Biochemist: The target is the small ribosomal subunit protein bS16c from Oryza nivara: MLKLRLKRCGRKQRAVYRIVAIDVRSRREGRDLRKVGFYDPIKNQTCLNVPAILYFLEKGAQPTRTVSDILRKAEFFKEKERTLS

The starting design is an antibody Fv: VH: QVQLQESGPGLVKPSETLSLTCTVSGGSISRRYQSWGWIRQPPGKGLEWIGSISSSGNTNYNPSLKSRVTISVDTSKNQFSLKMNSMTAADTAVYYCARDLWYLLGNIMLPTPEGGDYWGQGTLVTVSS VL: QSALTQPPSVSGAPGQRVAISCTGSSAFDFDLPDVHWYQQLPRTAPKLLIYGSDFRPSGVPDRFSGSQSGTSASLVITGLQPEDEADYFCQSSEFDTFGPVFGTGTKVTVL

Co-folded model of the target and the binder:
């Protein structure tokens, strides 16, 4: 089962978050497959790797509620307008 | 295919204003989730981003150039433009227009997913008496 | 202000592997935003080789590959060919401006 979730990283007093694709059915405690984004709550900045996110969504990855909120704010599901060519 | 073409003078006198236009063909500059930029490259040197504009007119500028740069869009002509004041010899460069690989939606940066970026051919601008 | 450092040059013989690093300055806390790679032949506009860390546009040979970890990214060229002799630039984004930052550039020489 593929999920897109936040993974806390950084230092104890300086948390940042990676958005990761993960296989939660892995026998090694849900091995991370790939970083697909980044969120810095102190700088209030978000970066999304759109090609990677699209790839995993097409493979059936389920975003967590928090990731779904980020994708909604990014208007991610207006797919017809995201192609530049 | 989307294509970009720079137009404007190749020679500018010191202290005068550079004015360049980028004409977009094969696609609409008004589409959402797109950003259009100007980048320059002095001869034999690296690339420097000047600034960008969204189809809605929101601009974003390189802080080192911001005081003398204006970028605008004319959707009726499918064009966006660069105006740079107070030109000096240090501003001699090839100037490119391009469709950016990213755009901003509030405080979210969204790099584009497509494999094709679009750059103009570039135009050399020389600042000389 | 170049926040991304690349080696000035790398070289290799035809058929060999070369790697080009792109390293963020201390201004990046933990991660670079996604890194893109461009090839620039003499007197031409840059051409996109890799976007979103490791995606290849249509028409780019699979001997070009990208990777990214933390504040560093790498472009790898395997099976080096004479036509690969060019300048290569990485590009990321600076959080404060949300604008692009280009790397210092690497000249690849095919021996």
């Amino acid at each position: 089962m593929l999920k897109l979730r936040l993974k806390r990283c950084g230092r104890k007093q300086r948390a940042v978050y990676r958005i990761v694709a993960i296989d939660v059915r892995s026998r090694r405690e849900g091995r991370d497959l790939r970083k697909v984004g980044f969120y810095d709550p102190i700088k209030n900045q978000t970066c999304l790797n759109v090609p990677a996110i699209l790839y995993f969504l097409e493979k059936g990855a389920q975003p967590t509620r928090t990731v779904s909120d980020i994708l909604r704010k990014a208007e991610f599901f207006k797919e017809k307008e995201r192609t530049l060519s | 295919q989307v294509q970009l073409q720079e137009s404007g003078p190749g020679l500018v006198k010191p202290s005068e204003t550079l004015s360049l236009t980028c004409t977009v063909s094969g696609g609409s500059i008004s589409r959402r989730y797109q950003s259009w930029g100007w980048i320059r490259q002095p001869p034999g040197k690296g690339l420097e981003w000047i600034g960008s504009i969204s189809s809605s007119g929101n601009t974003n500028y390189n802080p080192s150039l911001k005081s003398r740069v204006t970028i605008s869009v004319d959707t009726s002509k499918n064009q966006f433009s660069l105006k740079m004041n107070s030109m000096t010899a240090a501003d001699t460069a090839v100037y490119y227009c391009a469709r950016d690989l990213w755009y901003l939606l509030g405080n979210i940066m969204l790099p584009t997913p497509e494999g094709g970026d679009y750059w103009g051919q570039g135009t050399l601008v020389t600042v000389s008496s | 202000q170049s926040a991304l450092t690349q080696p000035p040059s790398v070289s290799g013989a035809p058929g060999q592997r070369v790697a080009i690093s792109c390293t963020g300055s201390s201004a990046f806390d933990f991660d670079l935003p996604d890194v893109h790679w461009y090839q620039q032949l003499p007197r031409t506009a840059p051409k996109l080789l890799i976007y979103g860390s490791d995606f290849r546009p249509s028409g780019v040979p699979d001997r070009f590959s990208g990777s990214q970890s933390g504040t560093s990214a790498s472009l790898v060229i395997t099976g080096l060919q004479p036509e690969d002799e060019a300048d290569y630039f990485c590009q990321s984004s600076e959080f404060d401006t949300f604008g692009p930052v280009f790397g210092t550039g690497t000249k690849v020489t095919v021996l």

Where do they meet?

Structural biologist: The structures and binding outcomes here are all computed, and none is measured. H: and L: mark the heavy and light chains, each numbered sequentially, and unprefixed residues are the target's. CDR-H3 runs along the target strand from Asn44 to Leu48, pairing backbone to backbone and reaching the helix at Lys73 and Ala74. CDR-H1 meets Glu75, while light-chain aspartates face basic residues including Arg18 and Arg34.

Biochemist: H:Asn107 hydrogen-bonds to Asn44 and pairs with the Thr46 backbone, and L:Asp54 forms a salt bridge with Arg34. If H:N107R and L:D54E were made, would predicted binding suffer?

Structural biologist: Yes, severely, and no reliable pose emerges. Arginine may be too long to reproduce asparagine's close hydrogen bonds, but either substitution could be responsible.

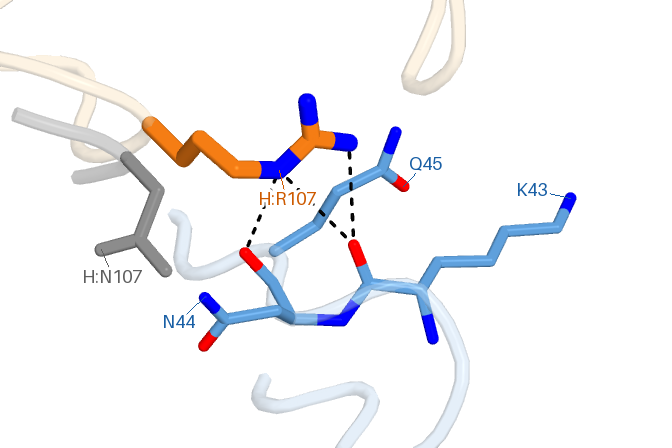
H:N107R near Lys43, Asn44 and Gln45, with the old side chain gray, the new one orange and the target's residues blue. Only one of the repeated predictions is pictured each time, with dashes for its possible hydrogen bonds; the discussion ignores those that don't recur across predictions.

Biochemist: H:Glu114 touches Leu84, and L:Phe30 lies against Gly10, Arg14 and Val16. Is H:E114P with L:F30E a predicted upgrade or downgrade?

Structural biologist: A large downgrade, with the placement uncertain. Glutamate gives up an aromatic surface and proline restricts the CDR-H3 backbone, so either might hurt.

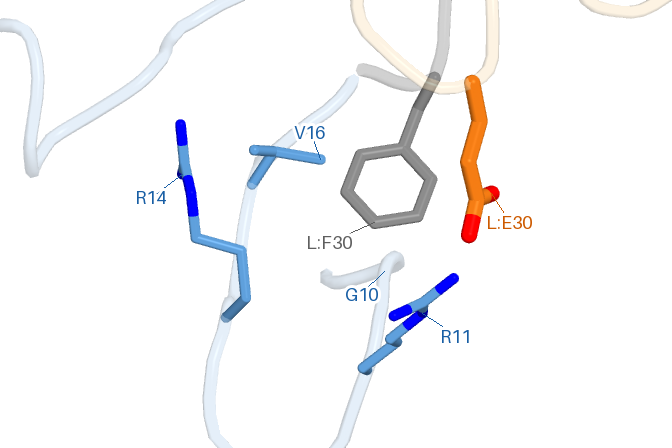
L:F30E laid onto the earlier pose, near Gly10, Arg11, Arg14 and Val16.

Biochemist: L:Pro33 only grazes Cys47. Does L:P33Q compromise predicted binding relative to the running best?

Structural biologist: Yes, badly, leaving no trustworthy pose. So faint a contact hardly explains that; the proline may instead hold CDR-L1 in shape.

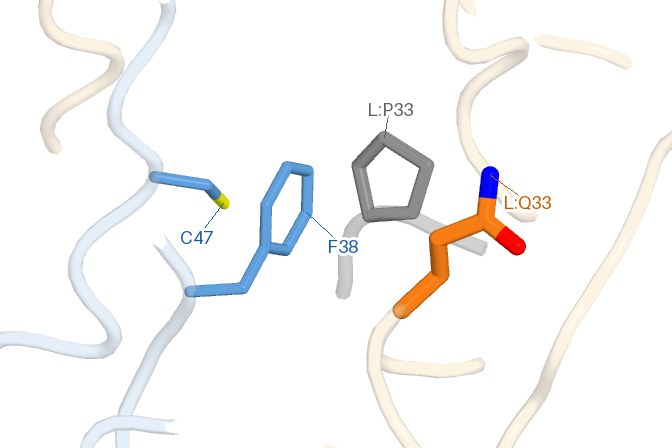
L:P33Q near Phe38 and Cys47.

Biochemist: H:Gln34 has no lasting target contact, and L:Phe98 rests on Gln45. Would you keep or drop H:Q34H with L:F98L?

Structural biologist: Either way; predicted binding hardly shifts, so the running best stays. H:His34 also makes no steady contact, and L:Leu98 still covers Gln45, suggesting that an aromatic ring is optional there.

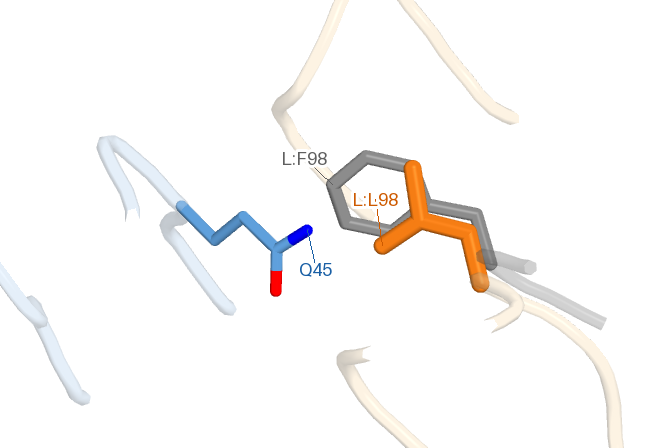
L:F98L beside Gln45.

Biochemist: H:Arg99 makes no steady target contact, and L:Leu32 just brushes Lys35. Would H:R99S with L:L32Y be expected to raise or lower binding?

Structural biologist: Lower it sharply, most likely, and the pose is unresolved. Direct contacts offer little explanation. H:Arg99 might support CDR-H3 from its base, though this pair cannot isolate that.

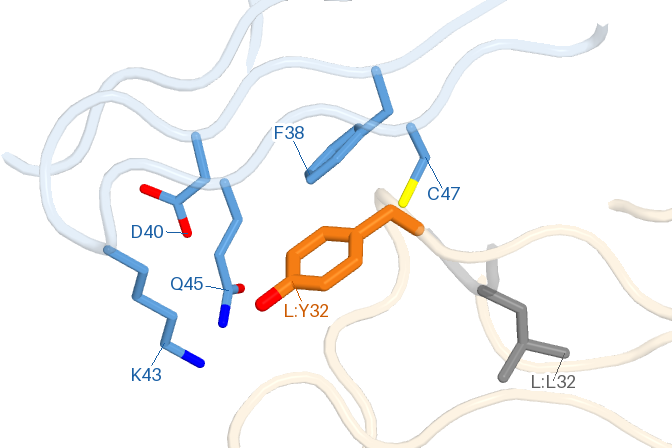
L:L32Y laid onto the earlier pose, near Phe38, Asp40, Lys43, Gln45 and Cys47.

Biochemist: H:Pro113 skims Arg82, and L:Asp54 pairs with Arg34. If H:P113E and L:D54E were made, would modelled binding suffer?

Structural biologist: Yes, greatly, with no dependable placement. Replacing proline could loosen the loop, and it adds an acid near Glu79 and Glu81, but the light-chain substitution may contribute too.

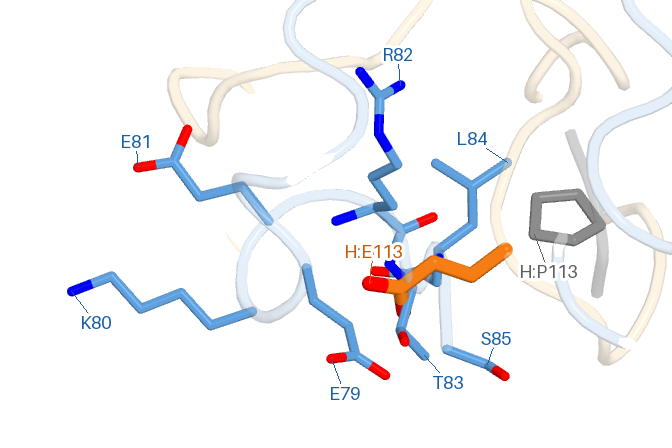
H:P113E laid onto the earlier pose, near the target stretch from Glu79 to Ser85.

Biochemist: H:Tyr118 has no regular target contact, while L:Phe55 sits against Arg34, Pro51 and Ala52. Is H:Y118F with L:F55W a predicted upgrade or downgrade?

Structural biologist: A downgrade, and the pose is uncertain. Tryptophan may be too bulky for that patch, although the missing tyrosine hydroxyl could matter within the antibody.

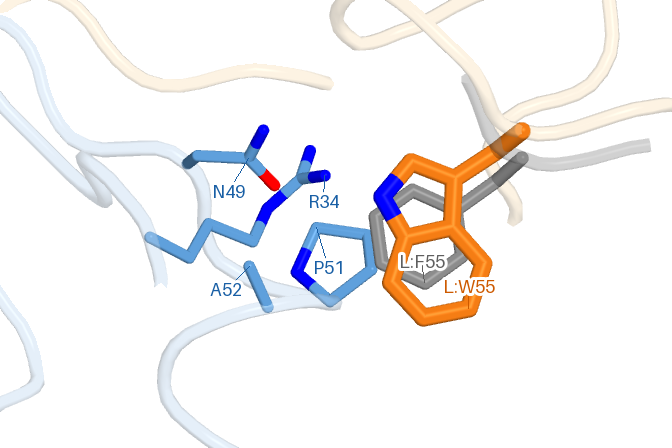
L:F55W near Arg34, Asn49, Pro51 and Ala52.

Biochemist: Does L:D54E alone, at the salt bridge to Arg34, compromise predicted binding?

Structural biologist: Yes, and no convincing pose remains. The charge is unchanged, so the extra methylene probably misplaces the carboxylate. Both pairs containing this substitution fare worse still, hinting that H:N107R and H:P113E carry costs of their own.

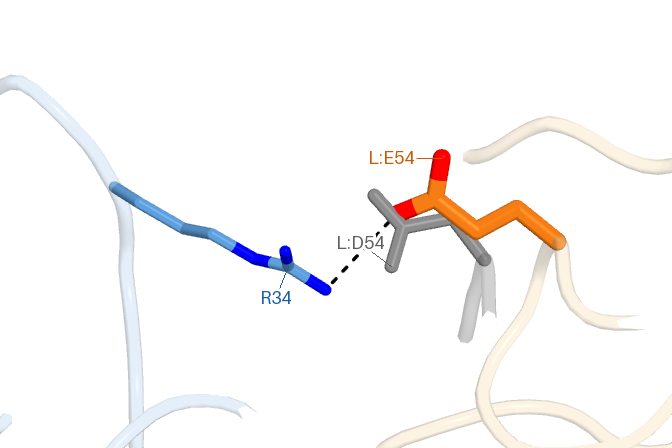
L:D54E beside Arg34.

Biochemist: H:Pro111 makes glancing contact with Leu48, Val50 and Pro51. Would you keep or drop H:P111I?

Structural biologist: Keep it; predicted binding improves greatly, and it becomes the running best. H:Ile111 contacts Cys47 and forms backbone hydrogen bonds with Leu48 and Val50. Proline has no backbone NH to donate, so replacing it probably lets the strand pairing extend. The gain comes despite H:Tyr103 losing its hydrogen bond to Arg82, H:Leu110 leaving Ala74 and L:Phe55 leaving Pro51.

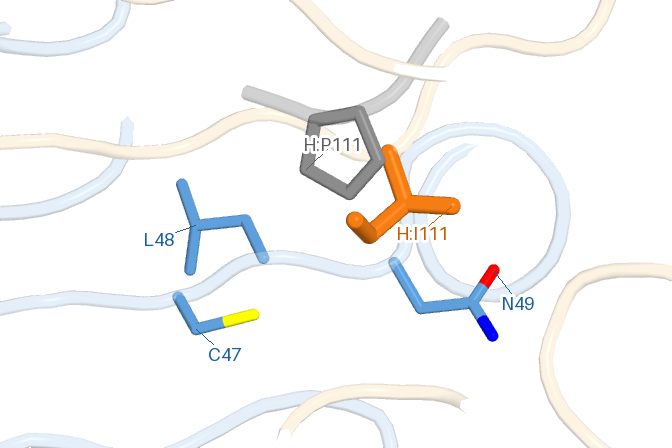
H:P111I alongside Cys47, Leu48 and Asn49.

Biochemist: H:Leu110 nestles against Leu48 and Val50, next to H:Ile111 with its Cys47 contact and backbone pairing. Would H:L110I with H:I111Q be expected to raise or lower binding?

Structural biologist: Lower it, most likely. H:Gln111 keeps the backbone bonds and the Cys47 contact, while H:Ile110 trades Leu48 and Val50 for Ala74. That lost packing is a plausible cause, though glutamine's polarity may also cost something.

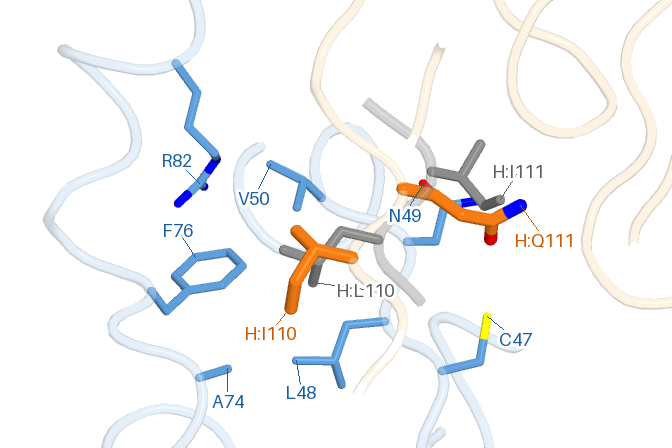
H:I111Q and H:L110I near Cys47 through Val50, Ala74, Phe76 and Arg82.

Biochemist: H:Ile108 fits among Thr46, Leu48, Lys73 and Ala74. If H:I108L were made, would predicted binding suffer?

Structural biologist: Yes, it would. Leucine retains Thr46 and Ala74 but loses Leu48 and Lys73. The two side chains are isomers, so this space between strand and helix apparently favors isoleucine's branching close to the backbone.

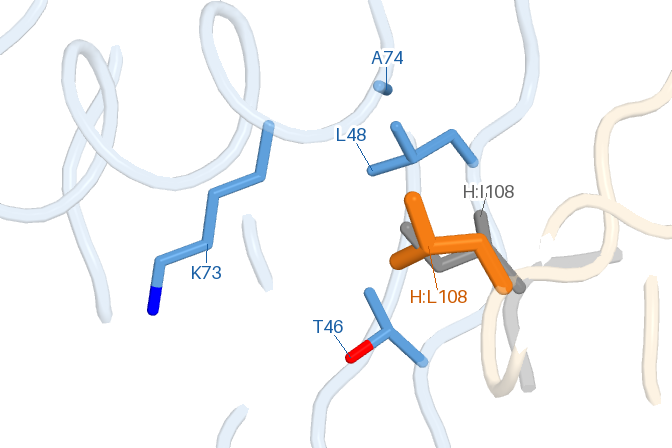
H:I108L among Thr46, Leu48, Lys73 and Ala74.

Biochemist: L:Asp34 now only lightly touches Cys47 and Asn49. Is L:D34P a predicted upgrade or downgrade?

Structural biologist: Neither; a sideways move, and it is not carried forward. Proline rests on Asn49 and L:Pro33 gains Phe38, but H:Ile111 loses Cys47. These small changes may cancel.

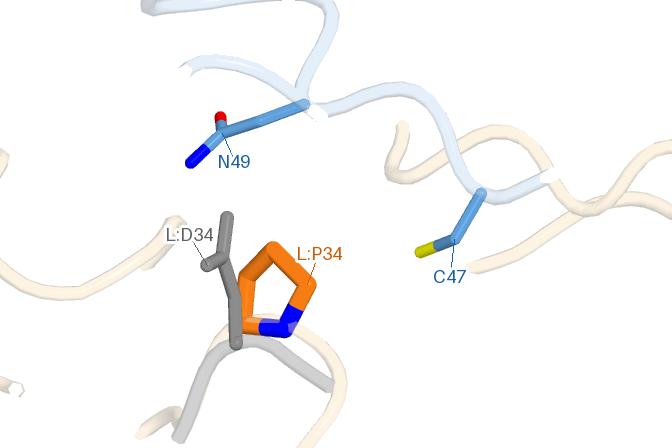
L:D34P near Cys47 and Asn49.

Biochemist: L:Asp31 forms salt bridges with Arg18 and Lys35. Does L:D31Y compromise predicted binding?

Structural biologist: No, it roughly matches the running best, which stays. Tyrosine lies against Phe38 and hydrogen-bonds to Asp40, seemingly making up for the salt bridges.

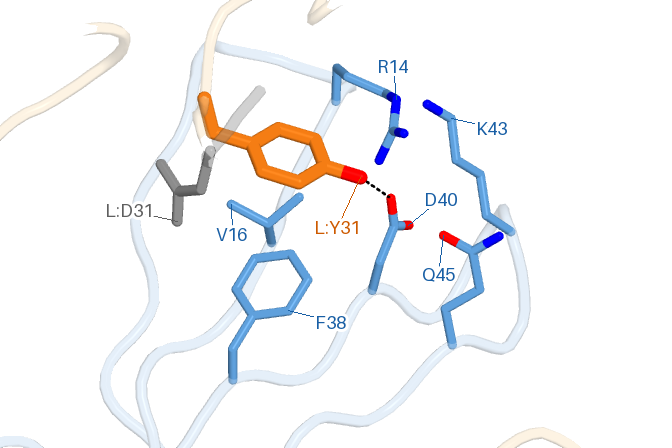
L:D31Y, with the old binder laid onto the new pose, near Arg14, Val16, Phe38, Asp40, Lys43 and Gln45.

Biochemist: Back to H:Leu110, against Leu48 and Val50. Would you keep or drop H:L110T?

Structural biologist: Drop it; predicted binding suffers. Threonine still reaches both residues, but neighboring H:Ile111 loses Cys47. A shorter, polar side chain probably covers this hydrophobic patch less well.

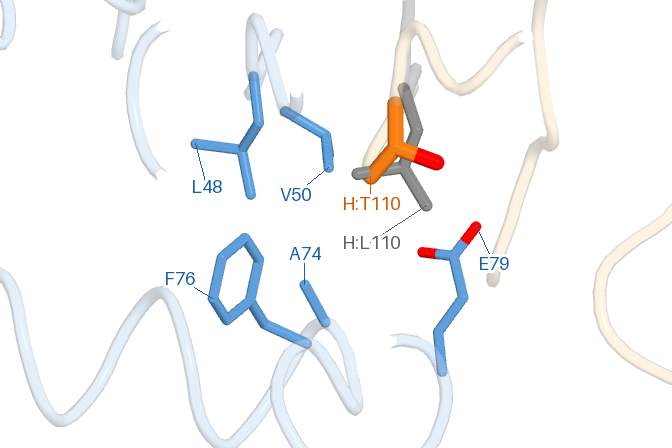
H:L110T near Leu48, Val50, Ala74, Phe76 and Glu79.

Biochemist: H:Leu110 covers that same patch, and H:Pro113 now rests on Pro51. Would H:L110K with H:P113A be expected to raise or lower binding?

Structural biologist: Neither; it would likely stay about level, so the running best holds. Lysine keeps Val50, loses Leu48 and hydrogen-bonds to the Ala74 backbone, while alanine only grazes Pro51. Lysine's long hydrocarbon stem may partly stand in for leucine, with its amine finding a polar partner.

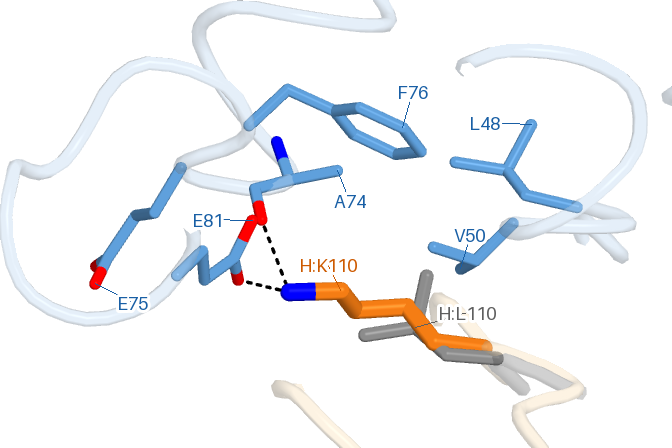
H:L110K near Leu48, Val50, Ala74, Glu75, Phe76 and Glu81.

Biochemist: H:Arg32 forms a salt bridge with Glu75, and L:Leu32 brushes Lys35. If H:R32Y and L:L32Y were made, would predicted binding suffer?

Structural biologist: No, it would improve, making this the running best. H:Tyr32 lies against Arg82, where a ring may suit better than another positive charge. L:Tyr32 has no steady target contact, yet nearby L:Asp29 swaps a salt bridge with Lys43 for one with Arg11, L:Asp31 gains Cys9 and L:Phe30 loses Val16. Neither substitution can take sole credit. Since L:L32Y is tolerated here, H:R99S looks the likelier cause of the earlier pair's loss, though the background differs.

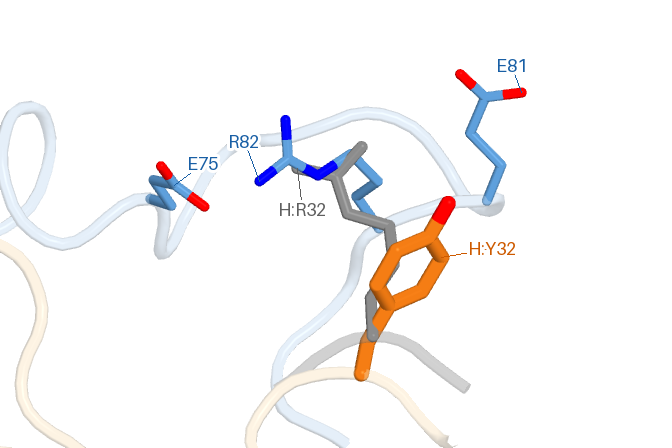
H:R32Y near Glu75, Glu81 and Arg82.

Biochemist: H:Tyr33 hydrogen-bonds to Glu75 and touches Thr83, and H:Leu110 still covers Leu48 and Val50. Is H:Y33M with H:L110F a predicted upgrade or downgrade?

Structural biologist: A downgrade. Methionine contacts Glu79 and loses the Glu75 hydrogen bond. Phenylalanine keeps both of leucine's partners, but H:Leu105 loses Ala74 and Glu75, and H:Ile108 loses Lys73. The missing hydroxyl or the added bulk could each weaken the hold on this region.

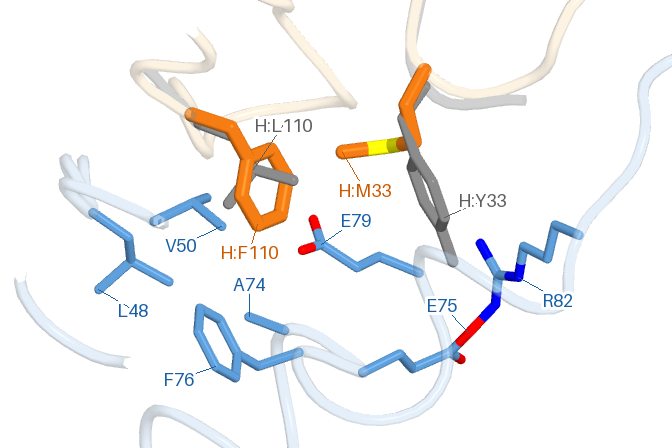
H:L110F and H:Y33M near Leu48, Val50, Ala74, Glu75, Phe76, Glu79 and Arg82.

Biochemist: Which design comes out best overall?

Structural biologist: The one carrying H:P111I, H:R32Y and L:L32Y. It is predicted to bind far better than the start, and its interface is modelled with confidence. Its sequence is: VH: QVQLQESGPGLVKPSETLSLTCTVSGGSISRYYQSWGWIRQPPGKGLEWIGSISSSGNTNYNPSLKSRVTISVDTSKNQFSLKMNSMTAADTAVYYCARDLWYLLGNIMLITPEGGDYWGQGTLVTVSS VL: QSALTQPPSVSGAPGQRVAISCTGSSAFDFDYPDVHWYQQLPRTAPKLLIYGSDFRPSGVPDRFSGSQSGTSASLVITGLQPEDEADYFCQSSEFDTFGPVFGTGTKVTVL

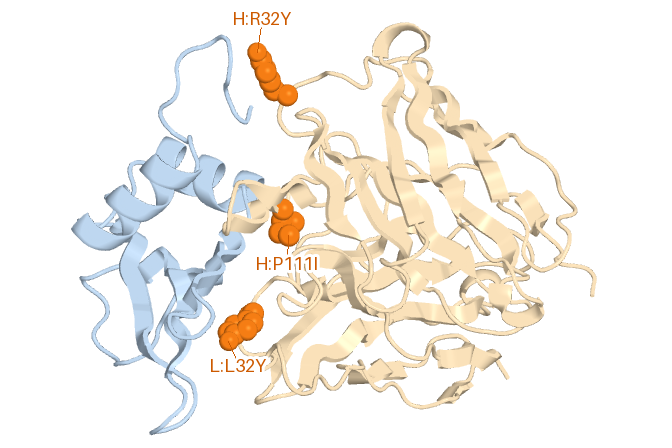
The whole final complex, with the target pale blue, the binder pale orange and the side chains that differ from the start as orange spheres.

Biochemist: So what does this target want from a binder?

Structural biologist: The predictions chiefly favor backbone pairing with Thr46, Leu48 and Val50, supplied by H:Asn107, H:Met109 and H:Ile111, with a free backbone NH at H:111. Beside that strand they favor closely fitted hydrophobic side chains: isoleucine at H:108, bridging to the helix, and leucine at H:110, although lysine is tolerated there alongside H:P113A.

At the edges, they favor the short acid L:Asp54 against Arg34. The best design also has H:Tyr33 bonded to Glu75, H:Tyr32 against Arg82 and L:Phe55 against Arg34 and Ala52, though none is tested alone. L:31 accepts aspartate or tyrosine, and L:34 and L:98 appear forgiving.

They argue against proline at H:111, leucine at H:108, threonine at H:110 and glutamate at L:54. They also favor keeping L:Pro33 and perhaps H:Arg99, which hardly meet the target but may shape the loops that do.